Q: An isoleucine on a helix of the target, a tetratricopeptide repeat from Chthonomonas, lies amid the hydrophobic side chains of an antibody Fv's VH loops. Here are the two partners.

Target: MDDPSLKPLAQKYAQAEAALKAHPNDANAKKAYVNAAYNYAHTIEYVSDKLEPVIKYRAALLLYRKALAVDPNNAPCEREKDQIEAIYRTMPGGVPQE

Starting Fv: VH: QVQLQQSGAELVKPGASVKISCKASGVTNLFFKINWVKQRPGKGLEWIGQIFLLNGRTNYNGKFKGKATLTADKSSSTAYMQLSSLSSEDSAVYFCARRDIFAYKKRQFYWGQGTSVTVSS VL: DIQMTQTTSSLSASLGDRVTISCRASQDIGLNVNWYQQKPDGTVKLLIYYTNKLDSGVPSRFSGSGSGTDYSLTISNLEQEDIATYFCQQLYGDPYTFGGGTKLEIK

Co-folded model of the target and the binder:
Amino acid sequence: MDDPSLKPLAQKYAQAEAALKAHPNDANAKKAYVNAAYNYAHTIEYVSDKLEPVIKYRAALLLYRKALAVDPNNAPCEREKDQIEAIYRTMPGGVPQE
Amino acid sequence: QVQLQQSGAELVKPGASVKISCKASGVTNLFFKINWVKQRPGKGLEWIGQIFLLNGRTNYNGKFKGKATLTADKSSSTAYMQLSSLSSEDSAVYFCARRDIFAYKKRQFYWGQGTSVTVSS
Amino acid sequence: DIQMTQTTSSLSASLGDRVTISCRASQDIGLNVNWYQQKPDGTVKLLIYYTNKLDSGVPSRFSGSGSGTDYSLTISNLEQEDIATYFCQQLYGDPYTFGGGTKLEIK
């Protein structure tokens, strides 16, 4: 990510990801990871103004998907993922598979 | 120039329902949400919920579930809020606010002019 | 629900002053705060999003700051048209709650 305002969120996400990898069944590690992924994706989606929409919404979509893999019932992440996917379905390239 | 036009003031009786509208102008796509906000004097602003125009998906403040119902007409780019079982606590000005998404420059929350709802016997 | 508190409900200041309006969240909200201006005629517009980012067309005399639970809006070089009520809103978590508002008056 080329936006310096995202650096603290990227760092918190990396820390939470490492903690979850070290303790994959720990409920607190899972919760921290989902929260960090959500905040990072949400800030990419609604705040960053230095990236083209296709790039930033693809990055946000990936992070929401990762959060949902850990907590499939996370309503905020599911809602944002569905919103982004609905937009991509109107486009010739469709929904990104990553 | 006005981007959101809300329907006019409503005077209604307790127990009735009212449906107010919010028409977006200058629309080239449906990549936006309409948020609804209640303002009573002395109670501040309360977020009611939002609706995504592209697919009609809603998200409600739990306080307003059962009170407010959000819908949209994609062909006219108009969002609606129905308030049911009206009481004096529902007397307020109701705003809609548009939030565009999937845009290079973020235009966060363009507000409508407000719709006054007065519930009186 | 995340509570947003603006402890000062009204504020009186002179033209040319610098005023600061505070907003406190009941938990860390990750900088996800907007500030709105409501003019006396009822018109509402966005001033600041994500703590310190100015919306398009907003004069640079408006600025925002804060972190964690404590946020503020600063108006430098106060002008007559700044007579309004100012609201903060968190967009960190559902429901997206507002502060109680701070009414700014010119002496």

How do they meet?

A: That residue is the target's Ile87, surrounded by VH Phe31, Phe52, Leu54, Ile101 and Phe102. Nearby, VH CDR-H3 meets target Tyr46 and Tyr57, while VL reaches target Asn39, His42, Val47 and Arg79. Numbering runs sequentially along each chain, with no antibody scheme. All structures and outcomes here are predicted, not measured, and real binding may differ.

Q: With the starting design as the baseline, does VH Phe52→Tyr/VL Tyr50→Trp leave predicted binding better or worse?

A: Far worse, with no reliable pose. In the baseline, VH Phe52 packs against target Gln83 and Ile87, and VL Tyr50 against target Thr43 and Val47. An added hydroxyl or a larger ring may not fit, but the trial cannot separate the two.

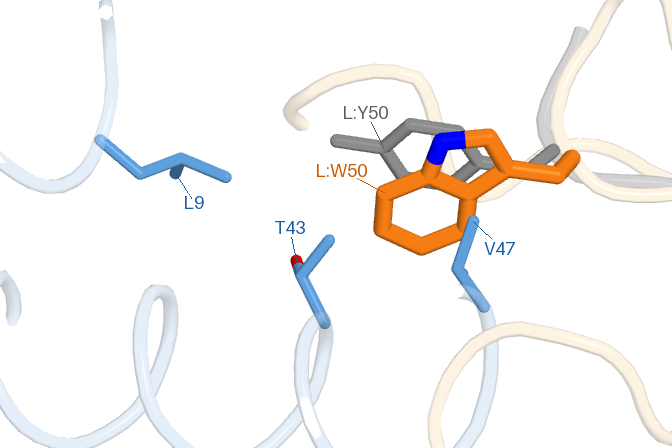
VL Tyr50→Trp, overlaid on the earlier pose near target Leu9, Thr43 and Val47, with the old side chain gray, the new one orange and the target blue. In every panel, a dashed line is a polar contact in that particular model; the text follows the consensus of the predictions, so the two can differ.

Q: Would VH Phe31→Leu/VH Phe52→Ile/VL Tyr96→Ala make a stronger or weaker binder?

A: Much weaker, by prediction, and the Fv cannot be placed with confidence. Both phenylalanines rest on target Ile87, and smaller aliphatic groups may cover it poorly. VL Tyr96 has no steady target contact, though it could support neighboring loops.

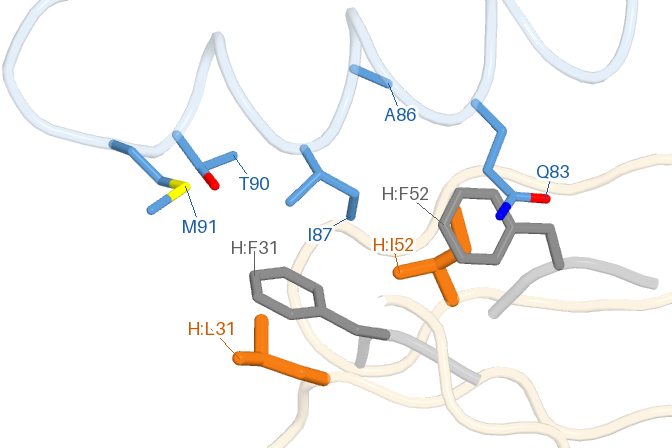
VH Phe31→Leu/VH Phe52→Ile beside target Gln83, Ile87 and Met91.

Q: Is VH Phe52→Leu/VH Ile101→Trp/VH Ala103→Arg an upgrade?

A: No, it is a large predicted downgrade, again without a trustworthy pose. VH Phe52 and Ile101 share target Gln83 and Ile87, where tryptophan may be too bulky. VH Ala103 grazes target Lys56, which could repel an arginine. Every trial replacing VH Phe52 fares badly, though always alongside other mutations.

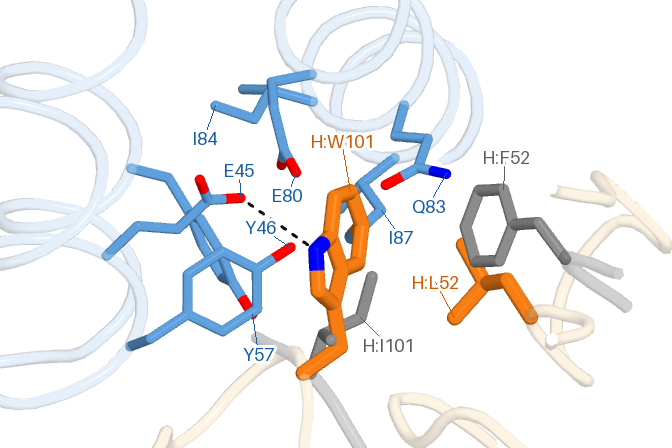
VH Ile101→Trp/VH Phe52→Leu near target Tyr46, Gln83 and Ile87.

Q: Does VH Arg57→Tyr/VL Tyr49→Phe compromise binding?

A: Yes, predicted binding suffers. VH Arg57 forms salt bridges with target Glu78 and Asp82 and lies against Arg79, whereas tyrosine finds no lasting partner. VL framework position 49 only brushes the target either way. VH Lys106 also leaves target Tyr46, and a new hydrogen bond from VL Tyr50 to target Thr43 apparently does not compensate.

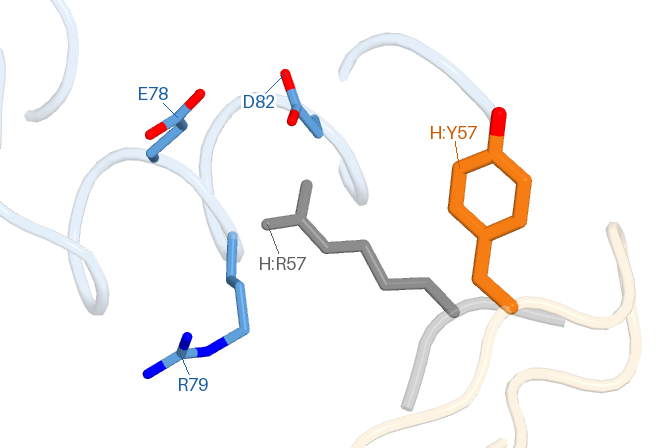
VH Arg57→Tyr beside target Glu78, Arg79 and Asp82.

Q: Does VH Arg57→Tyr/VH Asn59→Asp/VL Tyr92→Glu lose or gain affinity?

A: It loses a great deal of predicted affinity, and its pose is uncertain. In the baseline, VH Asn59 packs on target Arg79, and VL Tyr92 hydrogen-bonds to target Asn35 and rests on Asn39. Removing a positive charge and adding negative ones may be unwelcome near target Glu78 and Asp82, and losing the VL ring could also matter.

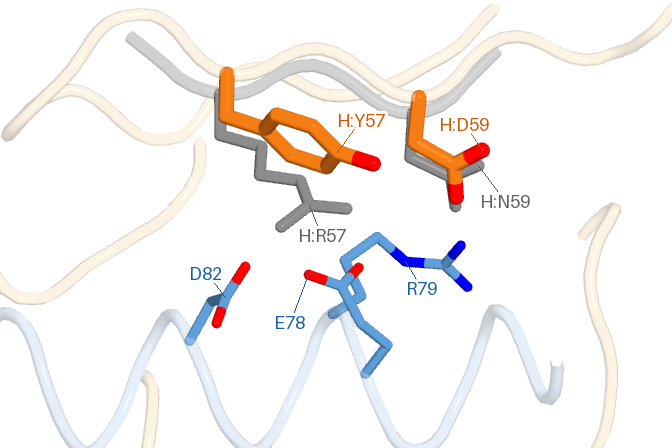
VH Arg57→Tyr/VH Asn59→Asp, overlaid on the earlier pose near target Glu78, Arg79 and Asp82.

Q: Is the Fv a worse binder after VL Asn32→Asp/VL Tyr96→Phe?

A: Yes, it is expected to bind worse. VL Asp32 keeps the asparagine's hydrogen bond to target His42 and adds one to Tyr38, while VL Phe96 now packs against target Arg79. These gains do not explain the decline, though stripping water from a carboxylate may be costly.

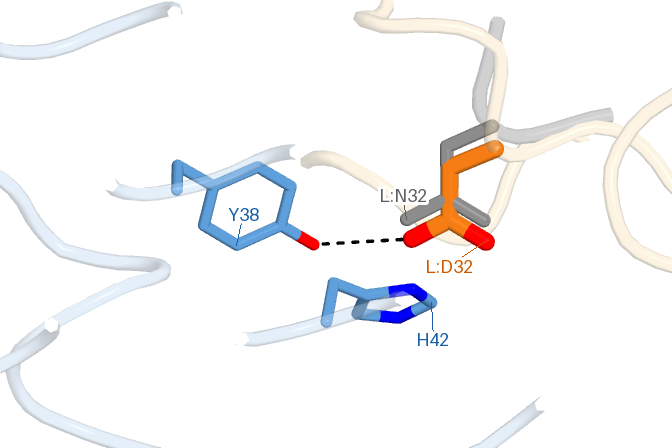
VL Asn32→Asp near target Tyr38 and His42, with the old binder overlaid on the new pose.

Q: Does VH Arg57→Asn/VL Leu91→Ile leave binding better or worse than the baseline?

A: Neither; predicted binding is about equal, so the baseline stands. VH Asn57 gives up the arginine's salt bridges, and VL position 91 still only skims target His42. VH Lys33 loses its bonds to target Tyr46 and Glu80, while the backbone of VH Ala103 gains one to target Lys56. The lost salt bridges therefore seem dispensable here.

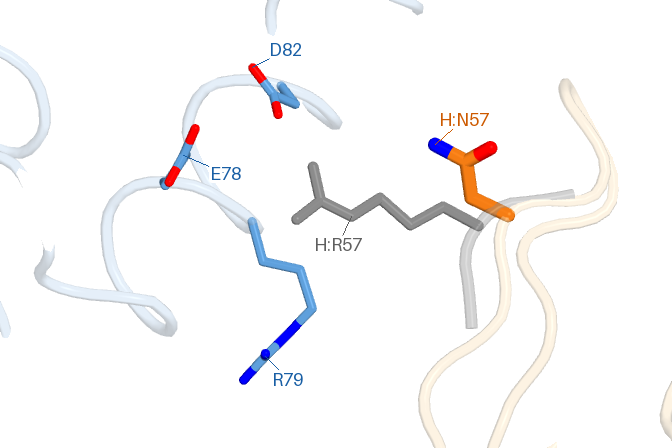
VH Arg57→Asn beside target Glu78, Arg79 and Asp82.

Q: With VH Leu54→Ile/VL Asp94→Gly, is the binder stronger or weaker?

A: Far weaker in the prediction, with no dependable pose. VH Leu54 covers target Ala86, Ile87 and Thr90, and isoleucine, branching closer to the backbone, may fit there less well. Glycine removes the side chain that pairs with target Arg79 and could loosen CDR-L3. Either mutation could be responsible.

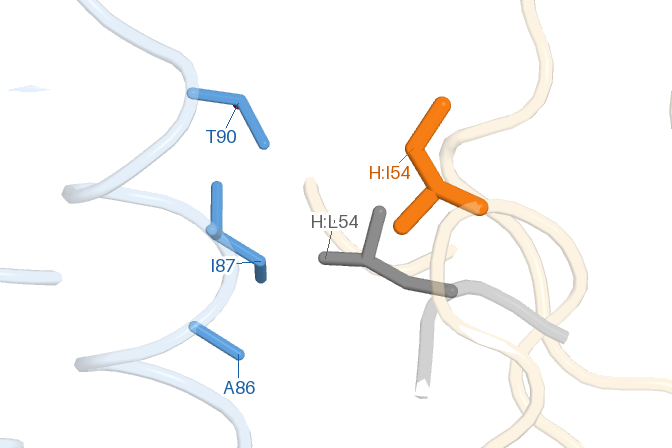
VH Leu54→Ile beside target Ala86, Ile87 and Thr90.

Q: Is VH Lys33→Leu/VL Leu91→Thr an upgrade over the baseline?

A: Yes, it is a predicted upgrade and becomes the baseline. VH Lys33 hydrogen-bonds to target Tyr46 and Gln83 and pairs with Glu80, whereas leucine merely grazes Tyr46 and Gln83. VL position 91 stays in faint contact with target His42, and VL Asn32 loses its bond to that histidine. The contacts do not account for the gain; perhaps the lysine's bonds fail to repay the cost of burying its charge.

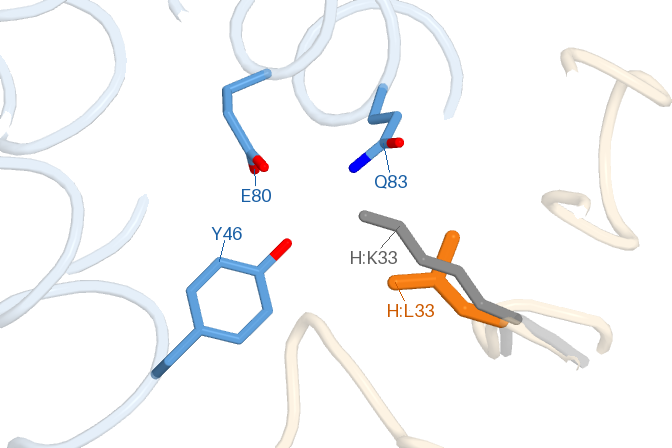
VH Lys33→Leu near target Tyr46, Glu80 and Gln83.

Q: Does VH Leu30→Asn/VH Ile101→Leu/VH Ala103→Thr compromise binding?

A: No, it strengthens predicted binding, and all three mutations carry forward. VH Leu101 retains the isoleucine's packing on target Tyr46 and Ile87 and also reaches Tyr57, while VH Asn55 settles against target Ala86. VH position 30 stays clear of the target, and VH position 103 still touches it only lightly. A better fit for leucine is plausible, but it is not isolated.

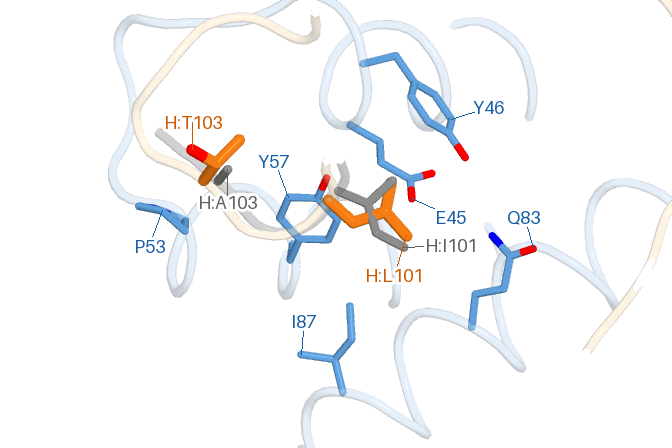
VH Ile101→Leu/VH Ala103→Thr near target Tyr46, Pro53, Tyr57 and Ile87.

Q: Does VH Tyr104→Ser/VL Asp94→Leu lose or gain affinity?

A: It gains predicted affinity and becomes the baseline. VH Ser104 keeps the tyrosine's contact with target Pro53 but drops Glu52. VL Leu94 packs on target Arg79 in place of a salt bridge. VH Arg107 gains hydrogen bonds to the backbone of target Glu45 and Ser48, and VH Leu101 meets target Gln83, while VH Asn55 and Arg57 lose some contacts. The smaller serine may let CDR-H3 sit more snugly.

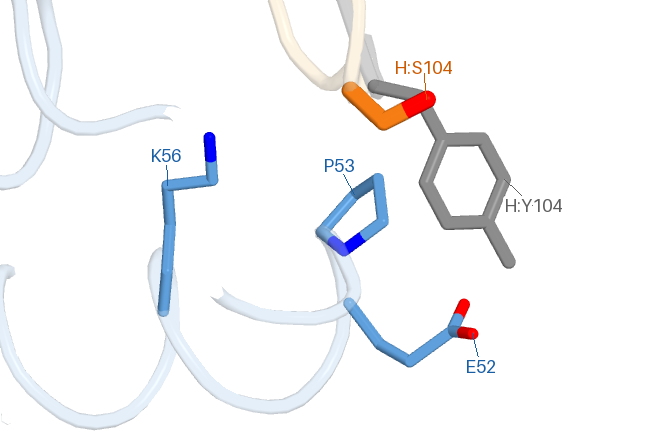
VH Tyr104→Ser beside target Glu52, Pro53 and Lys56.

Q: Is the Fv a worse binder after VL Gly30→Leu/VL Asn32→Asp?

A: Yes, it is predicted to bind worse. VL Leu30 reaches target Asn39, which glycine does not, and VL Asp32 turns a faint touch on target His42 into a hydrogen bond. However, VH Arg107 loses its bonds to the target backbone, so the local gains may disturb the fit elsewhere.

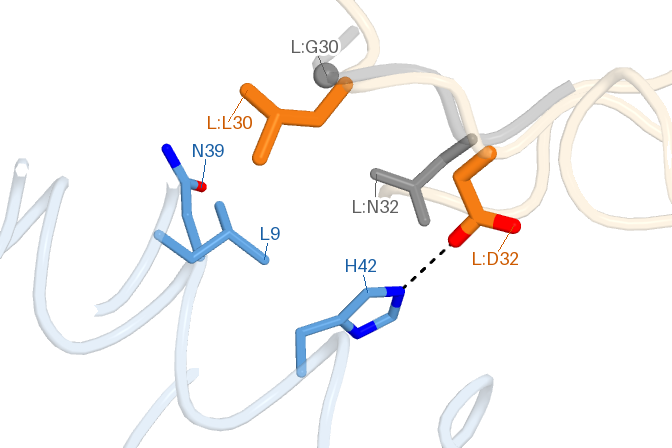
VL Gly30→Leu/VL Asn32→Asp near target Leu9, Asn39 and His42.

Q: Does VH Arg57→Gly/VH Gln108→Ser leave binding better or worse?

A: Worse, as modelled. Glycine loses the salt bridge to target Asp82, and serine loses the glutamine's hydrogen bond to the backbone of target Tyr46. VH Asn59 and Arg107 pick up contacts with target Arg79 and Tyr46, respectively. Since an earlier trial tolerates asparagine at VH 57, the shortened glutamine or glycine's flexibility may matter more than the charge.

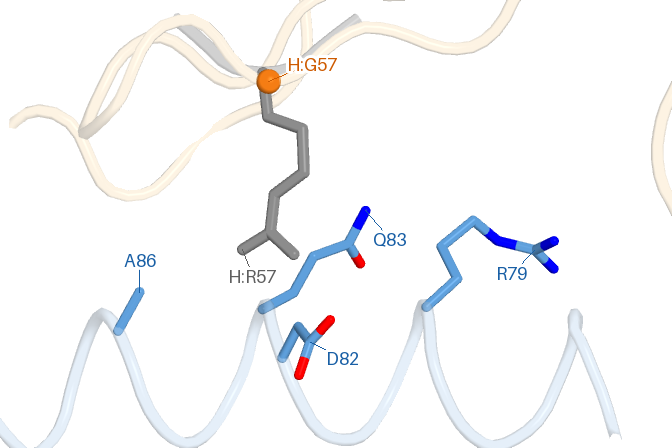
VH Arg57→Gly near target Arg79, Asp82 and Ala86.

Q: Would VH Arg57→Lys/VH Arg107→Leu/VL Leu94→Glu make a stronger or weaker binder?

A: Neither; predicted binding is comparable, and the baseline is unchanged. VH Lys57 preserves the salt bridge to target Asp82, and VL Glu94 trades packing on target Arg79 for a salt bridge. VH Leu107 loses the arginine's backbone bonds and contact with target Tyr46, but removes a positive charge near target Lys56. VH Arg99 gains a bond to the target's Tyr46 backbone, while packing on its Pro53 is lost. These changes may roughly cancel.

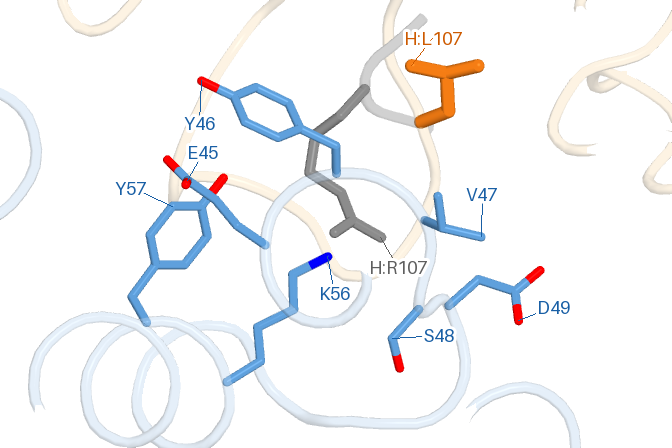
VH Arg107→Leu near target Glu45, Tyr46, Ser48 and Lys56.

Q: Is VH Arg57→Ala/VH Phe102→Pro an upgrade?

A: No, it is a predicted downgrade. VH Phe102 nestles among target Pro53, Val54, Tyr57, Ile87, Tyr88 and Met91, and its backbone hydrogen-bonds to that Tyr57. Proline lacks both the aromatic ring and a backbone NH, and only grazes target Tyr57, whose bond passes to VH Leu101. VH Phe31, Ser104 and Arg107 also lose contacts. The emptied pocket is the likelier cause, though alanine also forfeits the salt bridge to target Asp82.

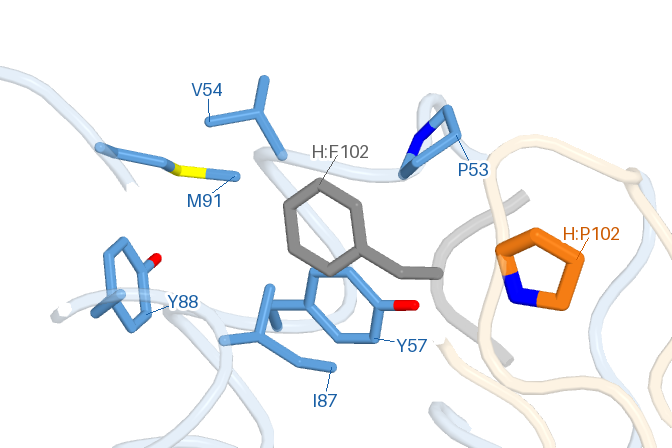
VH Arg57→Ala is not drawn, while VH Phe102→Pro appears among target Pro53, Val54, Tyr57, Ile87, Tyr88 and Met91.

Q: Which design comes out best overall?

A: The one carrying VH Leu30→Asn/Lys33→Leu/Ile101→Leu/Ala103→Thr/Tyr104→Ser and VL Leu91→Thr/Asp94→Leu. It is predicted to bind far better than the starting design, with a confidently modelled interface.

Its sequence: VH: QVQLQQSGAELVKPGASVKISCKASGVTNNFFLINWVKQRPGKGLEWIGQIFLLNGRTNYNGKFKGKATLTADKSSSTAYMQLSSLSSEDSAVYFCARRDLFTSKKRQFYWGQGTSVTVSS VL: DIQMTQTTSSLSASLGDRVTISCRASQDIGLNVNWYQQKPDGTVKLLIYYTNKLDSGVPSRFSGSGSGTDYSLTISNLEQEDIATYFCQQTYGLPYTFGGGTKLEIK

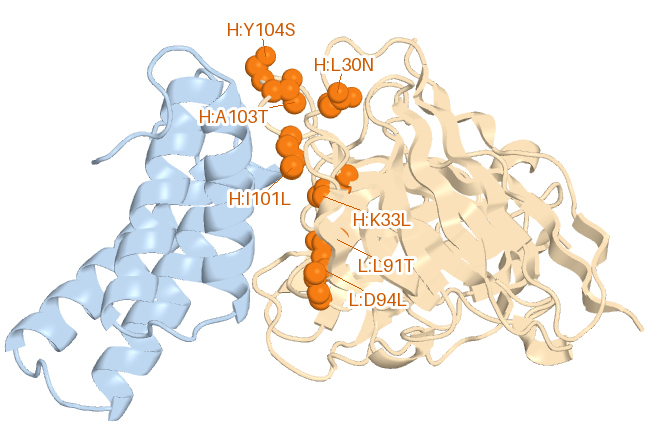
The whole final complex, with the target pale blue, the binder pale orange and side chains that differ from the start as orange spheres.

Q: What does this target want from a binder?

A: The predictions favor a close hydrophobic fit around target Ile87: phenylalanines at VH 31 and 52, leucines at VH 54 and 101, and VH Phe102 filling the adjoining pocket. Around target Tyr46, they favor long polar side chains, with VH Arg99 packing on it and VH Arg107 and Gln108 bonding to the target backbone, though Arg107 can be traded away alongside other mutations. VL Tyr50 covers target Thr43 and Val47, and VL Tyr92 covers target Tyr38 and Asn39.

Salt bridges look less important. The better designs have leucine at VH 33 and a small serine at VH 104. Arginine or lysine suits VH 57, with asparagine tolerated, and leucine or glutamate at VL 94 can face target Arg79.

The predictions disfavor variants that replace the phenylalanines around target Ile87, put tryptophan at VH 101 or VL 50, or place aspartate at VL 32, even when it adds a hydrogen bond. Every trial combines mutations, so each single-position preference remains an inference.